# Side-chain changes in a minibinder against a DUF2703 domain-containing protein

The target was a DUF2703 domain-containing protein from Euryarchaeota.

Target sequence: MKKELVIEWKHIGKDIEHTCERCEETGMALNAVLAEISMLLEMEGVSVRIIETVIENDAVAESNSLLFNGVPIEELLEGIEVTTTPCGSCSCITCDAETECRALRYNGEEYEAIPPDLIGRAAAKALEME

Starting binder: NKKEREVKRFGWDVALDHQTDLMREYRELRRFLKREGFSRRQQKEILRKFARDRIRERRRKLRALIRILQEALKQ

All structures and binding outcomes described here were computed, and none was measured.

## The acidic patch and the centre of the interface

The first step changed binder Leu16 to Ile and Lys44 to Arg. Leu16 had touched target Gly120, while Lys44 had hydrogen-bonded to the backbone of target Ile16 and formed a salt bridge with Glu24. Computed binding went up, and this design became the current lead. The new isoleucine met target Asp117, and Arg44 kept the lysine's contacts. Arginine's broader charged group may have suited the site, although either change could have been responsible.

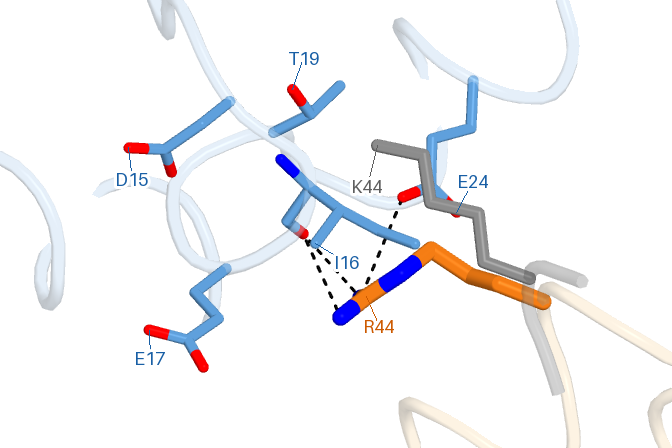
Lys44 to Arg, with the old side chain in gray, the new one in orange, and target residues, including Ile16 and Glu24, in blue. Only one of the repeated predictions is pictured each time, with dashes for its possible hydrogen bonds; the discussion ignores those that don't recur across predictions.

Next, Ala15 to His and Arg30 to His replaced binder residues that had touched target Glu36 and paired with Glu25, respectively. The calculation strongly disfavored the variant and could not place it reliably. Crowding at position 15 and loss of charge at position 30 were both plausible causes.

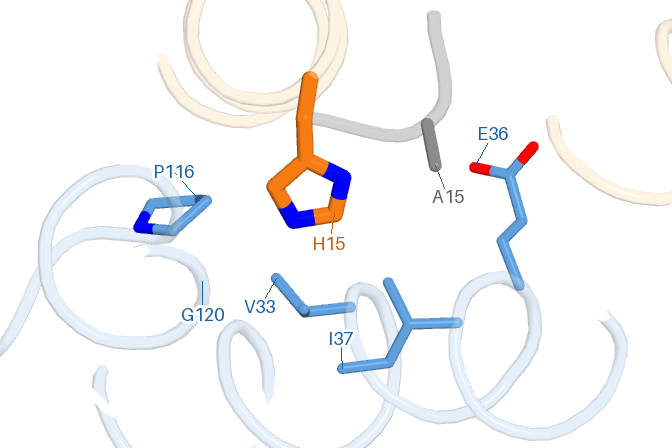
Ala15 to His, overlaid on the earlier design's pose, near target Val33, Glu36 and Ile37.

Binder Gln19, which lay against target Ala32, Val33 and Pro116 and hydrogen-bonded to Glu36, was changed to Leu. Computed binding fell sharply. Leucine kept the nonpolar contacts without the hydrogen bond, and binder Ala15 lost touch with target Glu36. Its forked, nonpolar end may have fitted poorly so near that acid.

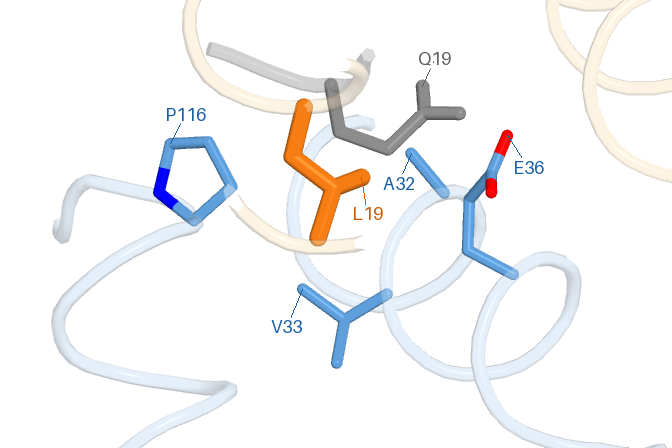
Gln19 to Leu among target Ala32, Val33, Glu36 and Pro116.

## Along the target's helical face

The following step combined Leu22 to Tyr with Ile66 to Tyr in the binder. Leu22 had grazed target Ala32, and Ile66 had rested on target Leu40 and Met43. The predicted effect was strongly negative. Both tyrosines contacted those same partners, but binder Met23 and Ala51 lost target Met28, suggesting that the added bulk disturbed the central packing.

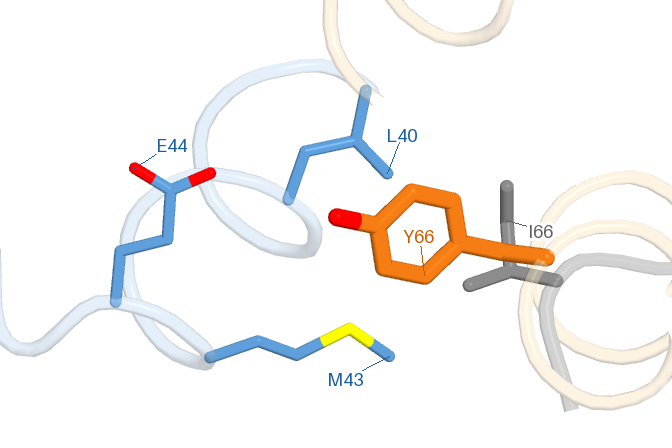
Ile66 to Tyr beside target Leu40, Met43 and Glu44.

Binder Arg27 to Lys and Ile66 to Val shortened a side chain paired with target Glu25 and another lying across Leu40 and Met43. This design underperformed the current lead in silico. Lys27 touched target Glu25 without a salt bridge, and Val66 reached only Met43, so reduced reach at either site could explain the decline.

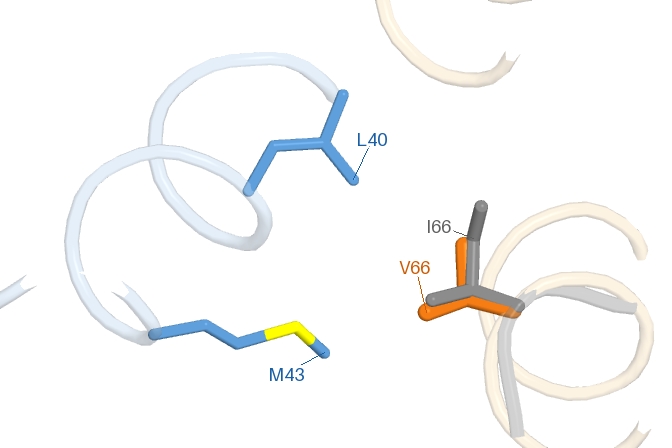
Ile66 to Val beside target Leu40 and Met43.

Ala15 to Tyr and Arg30 to Asn again altered the binder's contact with target Glu36 and its salt bridge to Glu25. Computed binding dropped steeply. Tyr15 met target Glu36 and Leu40, Asn30 only brushed target Glu21, and binder His18 lost its hydrogen bond to Glu36. The ring may have displaced the histidine, while neutral asparagine could not replace the charge.

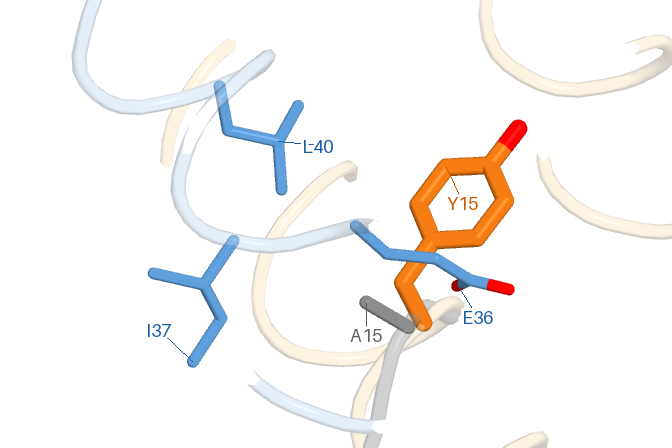
Ala15 to Tyr near target Glu36, Ile37 and Leu40.

Binder Gln19 to Phe was then paired with Arg58 to Phe. The glutamine had sat among target Ala32, Val33, Glu36 and Pro116, whereas the arginine had scarcely reached Glu36. The pair was heavily disfavored by the calculation. No dependable complex emerged, so crowding by a ring at position 19 remained a conjecture.

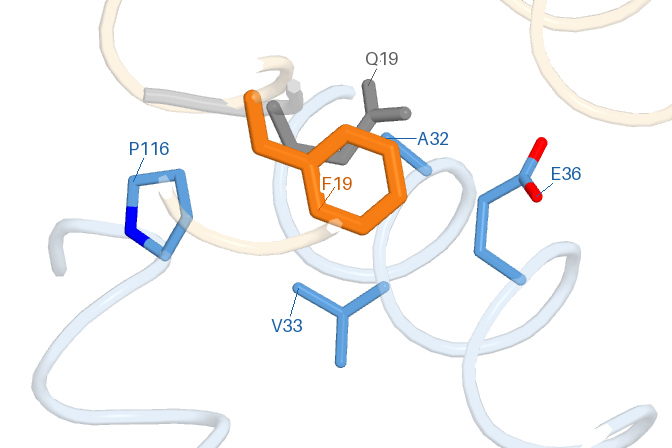
Gln19 to Phe with target Ala32, Val33, Glu36 and Pro116.

Another step changed binder Met23 to Tyr and Arg59 to Asn. Met23 had nestled among target Glu25, Met28, Ala29 and Pro116, and Arg59 had hydrogen-bonded to the backbone of target Ala35. The variant underperformed badly in silico. Asn59 kept the backbone bond, and Tyr23 hydrogen-bonded to target Glu25 and touched Pro115 and Pro116, but left Met28 and Ala29. Binder Arg27 also lost its salt bridge. A rigid ring probably could not follow methionine's flexible path.

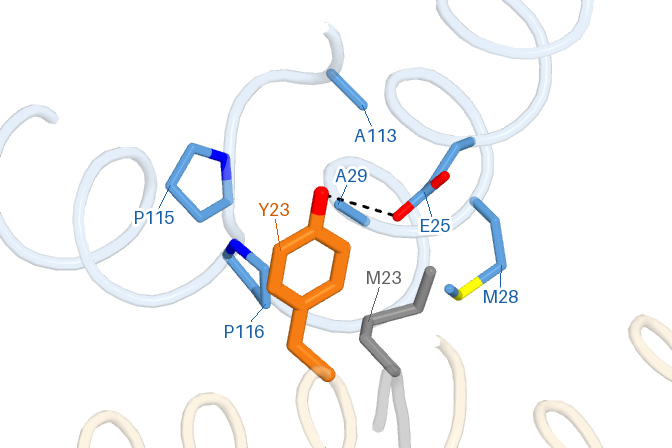
Met23 to Tyr among target Glu25, Met28, Ala29, Pro115 and Pro116.

Binder Ala15 to Leu, beside target Glu36, came with Arg27 to Lys, at the salt bridge to target Glu25. The predicted effect was large and negative. Lysine kept the bridge this time, and leucine added target Ile37, but binder His18 lost Glu36 and binder Trp12 lost target Leu41. Bulk at position 15 again seemed to unsettle its neighbours.

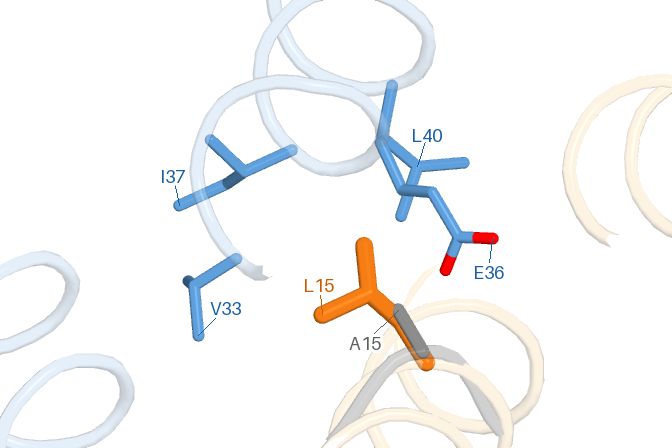
Ala15 to Leu near target Val33, Glu36, Ile37 and Leu40.

## Charged and nonpolar regions of the site

Arg30 to Met and Arg44 to Ala replaced binder residues paired with target Glu25 and Glu24, respectively; Arg44 had also bonded to the backbone of target Ile16. Computed binding went down. Met30 hardly reached Glu25, and Ala44 retained only nonpolar contact with target Ile16, consistent with a weaker attraction to this acidic region.

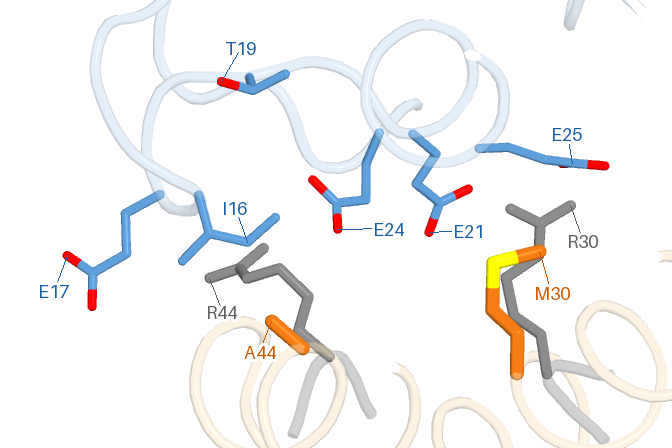
Arg44 to Ala and Arg30 to Met near target Ile16, Glu21, Glu24 and Glu25.

Ala15 to Arg and Met23 to Arg placed charges where the binder had touched target Glu36 and the surface around Met28 and Ala29. The design fell far below the current lead in silico, and its placement was uncertain. Despite the nearby acids, arginine may have been too large for the first site or too polar for the second.

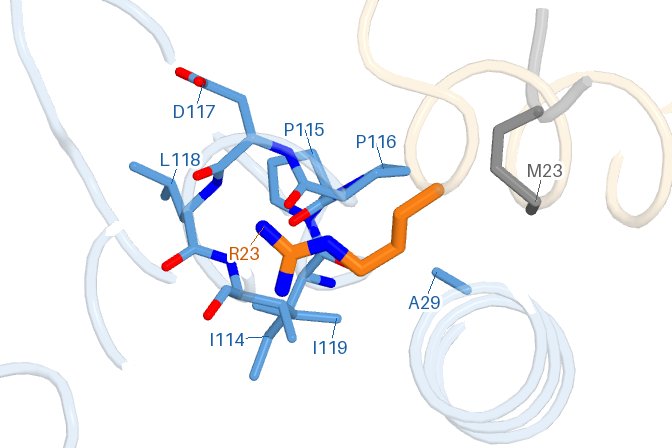
Met23 to Arg, overlaid on the earlier design's pose, near target Ala29, Pro116 and Asp117.

Binder Trp12 to Leu was combined with Thr20 to Arg. Trp12 had spanned target Ile37, Leu41, Gly120, Ala123 and Ala124, while Thr20 had skimmed target Pro116 and Asp117. The calculation strongly disfavored the result. Arg20 gained a salt bridge to target Asp117, but Leu12 kept only Ile37, and the lost packing probably outweighed the new charge pair.

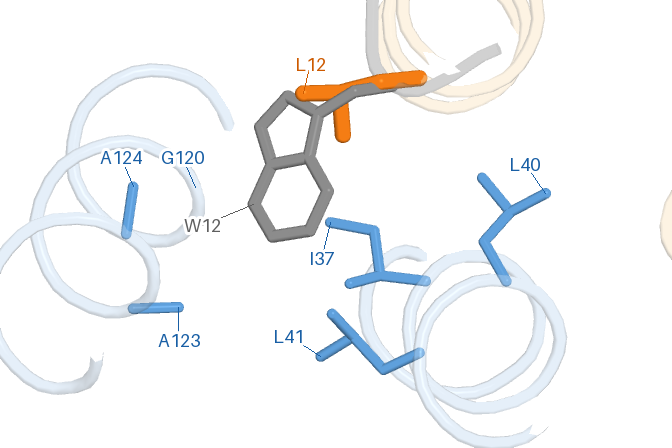
Trp12 to Leu facing target Ile37, Leu41, Gly120 and Ala124.

Trp12 to Leu was then made alone, at the same nonpolar surface between target helices. Computed binding again went far down, and leucine again reached only target Ile37. This change was therefore sufficient for a large predicted loss, presumably because leucine could not cover the area of an indole ring.

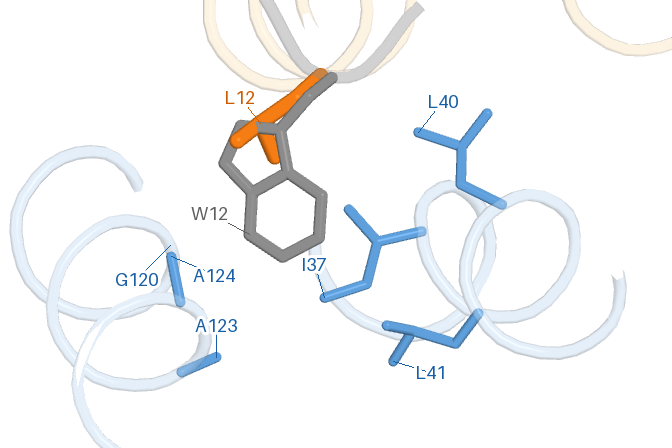
Trp12 to Leu with target Ile37, Leu40, Leu41 and Ala123.

## The edges and centre of the site

Binder Leu62 to Ile and Arg63 to Ile altered residues that both touched target Met39, with Leu62 also meeting Glu36. Computed binding was essentially unchanged, and the current lead was retained. Both isoleucines preserved those contacts; elsewhere, binder His18 lost target Glu36 and binder Gln70 gained target Met43. Position 63 apparently did not need its charge.

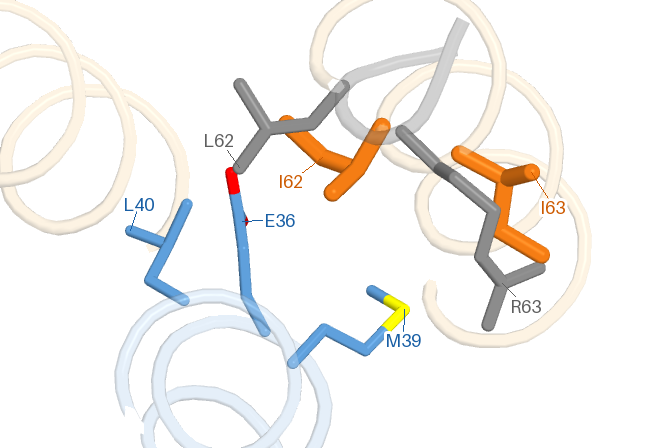
Leu62 to Ile and Arg63 to Ile beside target Glu36, Met39 and Leu40.

Binder Lys8, which lay against target Glu44, was changed to Gly. The predicted effect was severely negative, and no reliable bound arrangement was found. Glycine removed a positive side chain near an acid and may also have loosened the binder's first helix.

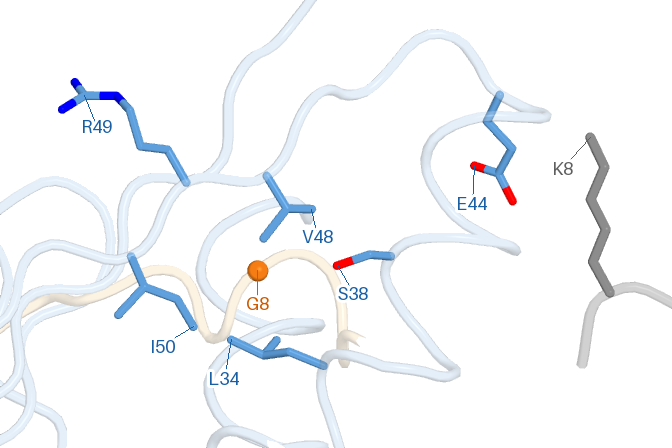
Lys8 to Gly, overlaid on the earlier design's pose, near target Ser38, Glu44 and Val48.

Arg59 to His changed the binder residue that touched target Ala35 and hydrogen-bonded to its backbone. The calculation had no clear preference, so the change was not kept. Histidine lay against target Met39 instead, suggesting that this edge tolerated an exchange of contacts.

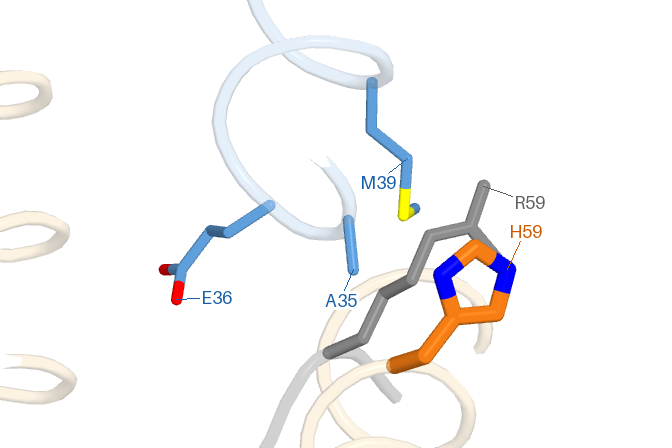
Arg59 to His near target Ala35, Glu36 and Met39.

Binder Gly11 to Leu was introduced with Arg40 to Val. Gly11 had scarcely touched target Leu40, while binder Arg40 had paired with target Glu21 and Glu24 and bonded to the Thr19 backbone. The variant outperformed the current lead in silico and replaced it. Leu11 settled against target Leu40, whereas Val40 only grazed target Ile16. Target Glu24 gained a hydrogen bond from binder Tyr26 but lost its salt bridge to binder Arg44. Better packing and helix stability from leucine may have outweighed the lost polar contacts, though neither change was tested alone.

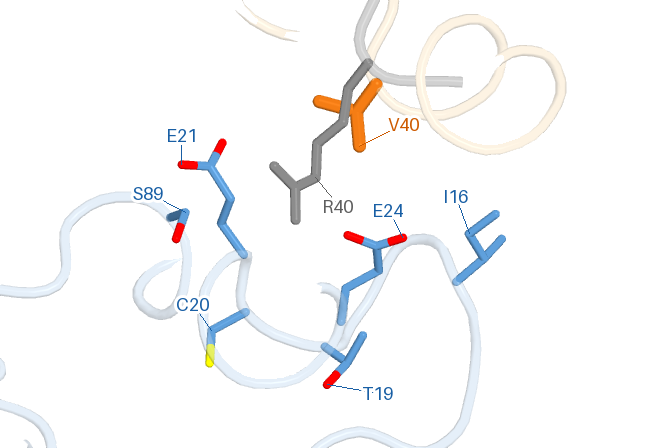
Arg40 to Val near target Ile16, Thr19, Glu21 and Glu24.

Binder Gln19 to Thr shortened the side chain that touched target Ala32, Val33 and Pro116 and hydrogen-bonded to Glu36. The calculation favored this change, and it was kept. Threonine preserved the nonpolar contacts without that hydrogen bond, so losing the bond was unlikely to explain leucine's earlier result by itself. A compact, partly polar side chain may simply have fitted better, although the contacts did not settle the matter.

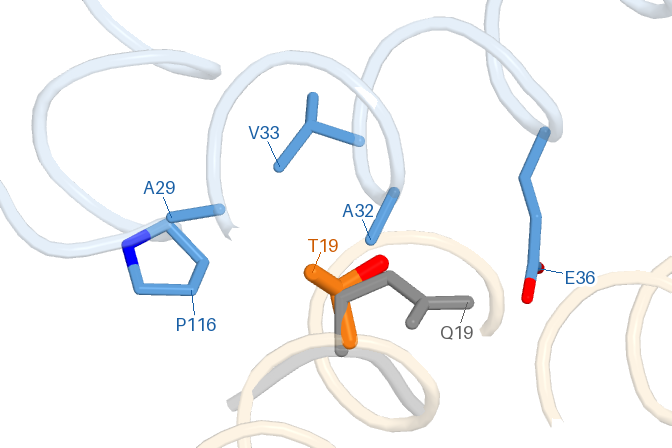
Gln19 to Thr among target Ala29, Ala32, Val33, Glu36 and Pro116.

## The interface as a whole

The best design carried Gly11 to Leu, Leu16 to Ile, Gln19 to Thr, Arg40 to Val and Lys44 to Arg, and it far outperformed the starting binder in silico.

Final binder: NKKEREVKRFLWDVAIDHTTDLMREYRELRRFLKREGFSVRQQREILRKFARDRIRERRRKLRALIRILQEALKQ

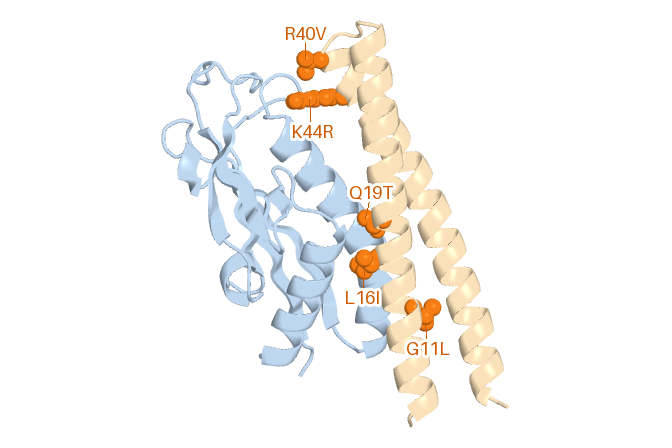
The final complex, with the target in pale blue, the binder in pale orange, and side chains that differ from the start as orange spheres.

The predictions favored a nonpolar core carried by the binder's first helix: a broad tryptophan at position 12 between target Ile37, Leu41 and Ala124, a compact threonine at 19 against Val33 and Pro116, and probably a flexible methionine at 23 against Met28 and Ala29. Binder Leu11 and Ile66 extended this surface over target Leu40. Around the core, the favored designs set long, positive side chains against target acids, with Lys8 facing Glu44, Arg27 and Arg30 facing Glu25, and Arg44 beside Glu24 and the neighbouring loop backbone. Arginine appeared dispensable at binder positions 40, 59 and 63.

The calculations argued against leucine at binder position 12 or 19 and against glycine at 8. Less certainly, because the changes came in pairs, they also disfavored enlarging Ala15, placing aromatic rings at 19, 22, 23 or 66, putting a charge at 23, and removing the charges at 30 and 44.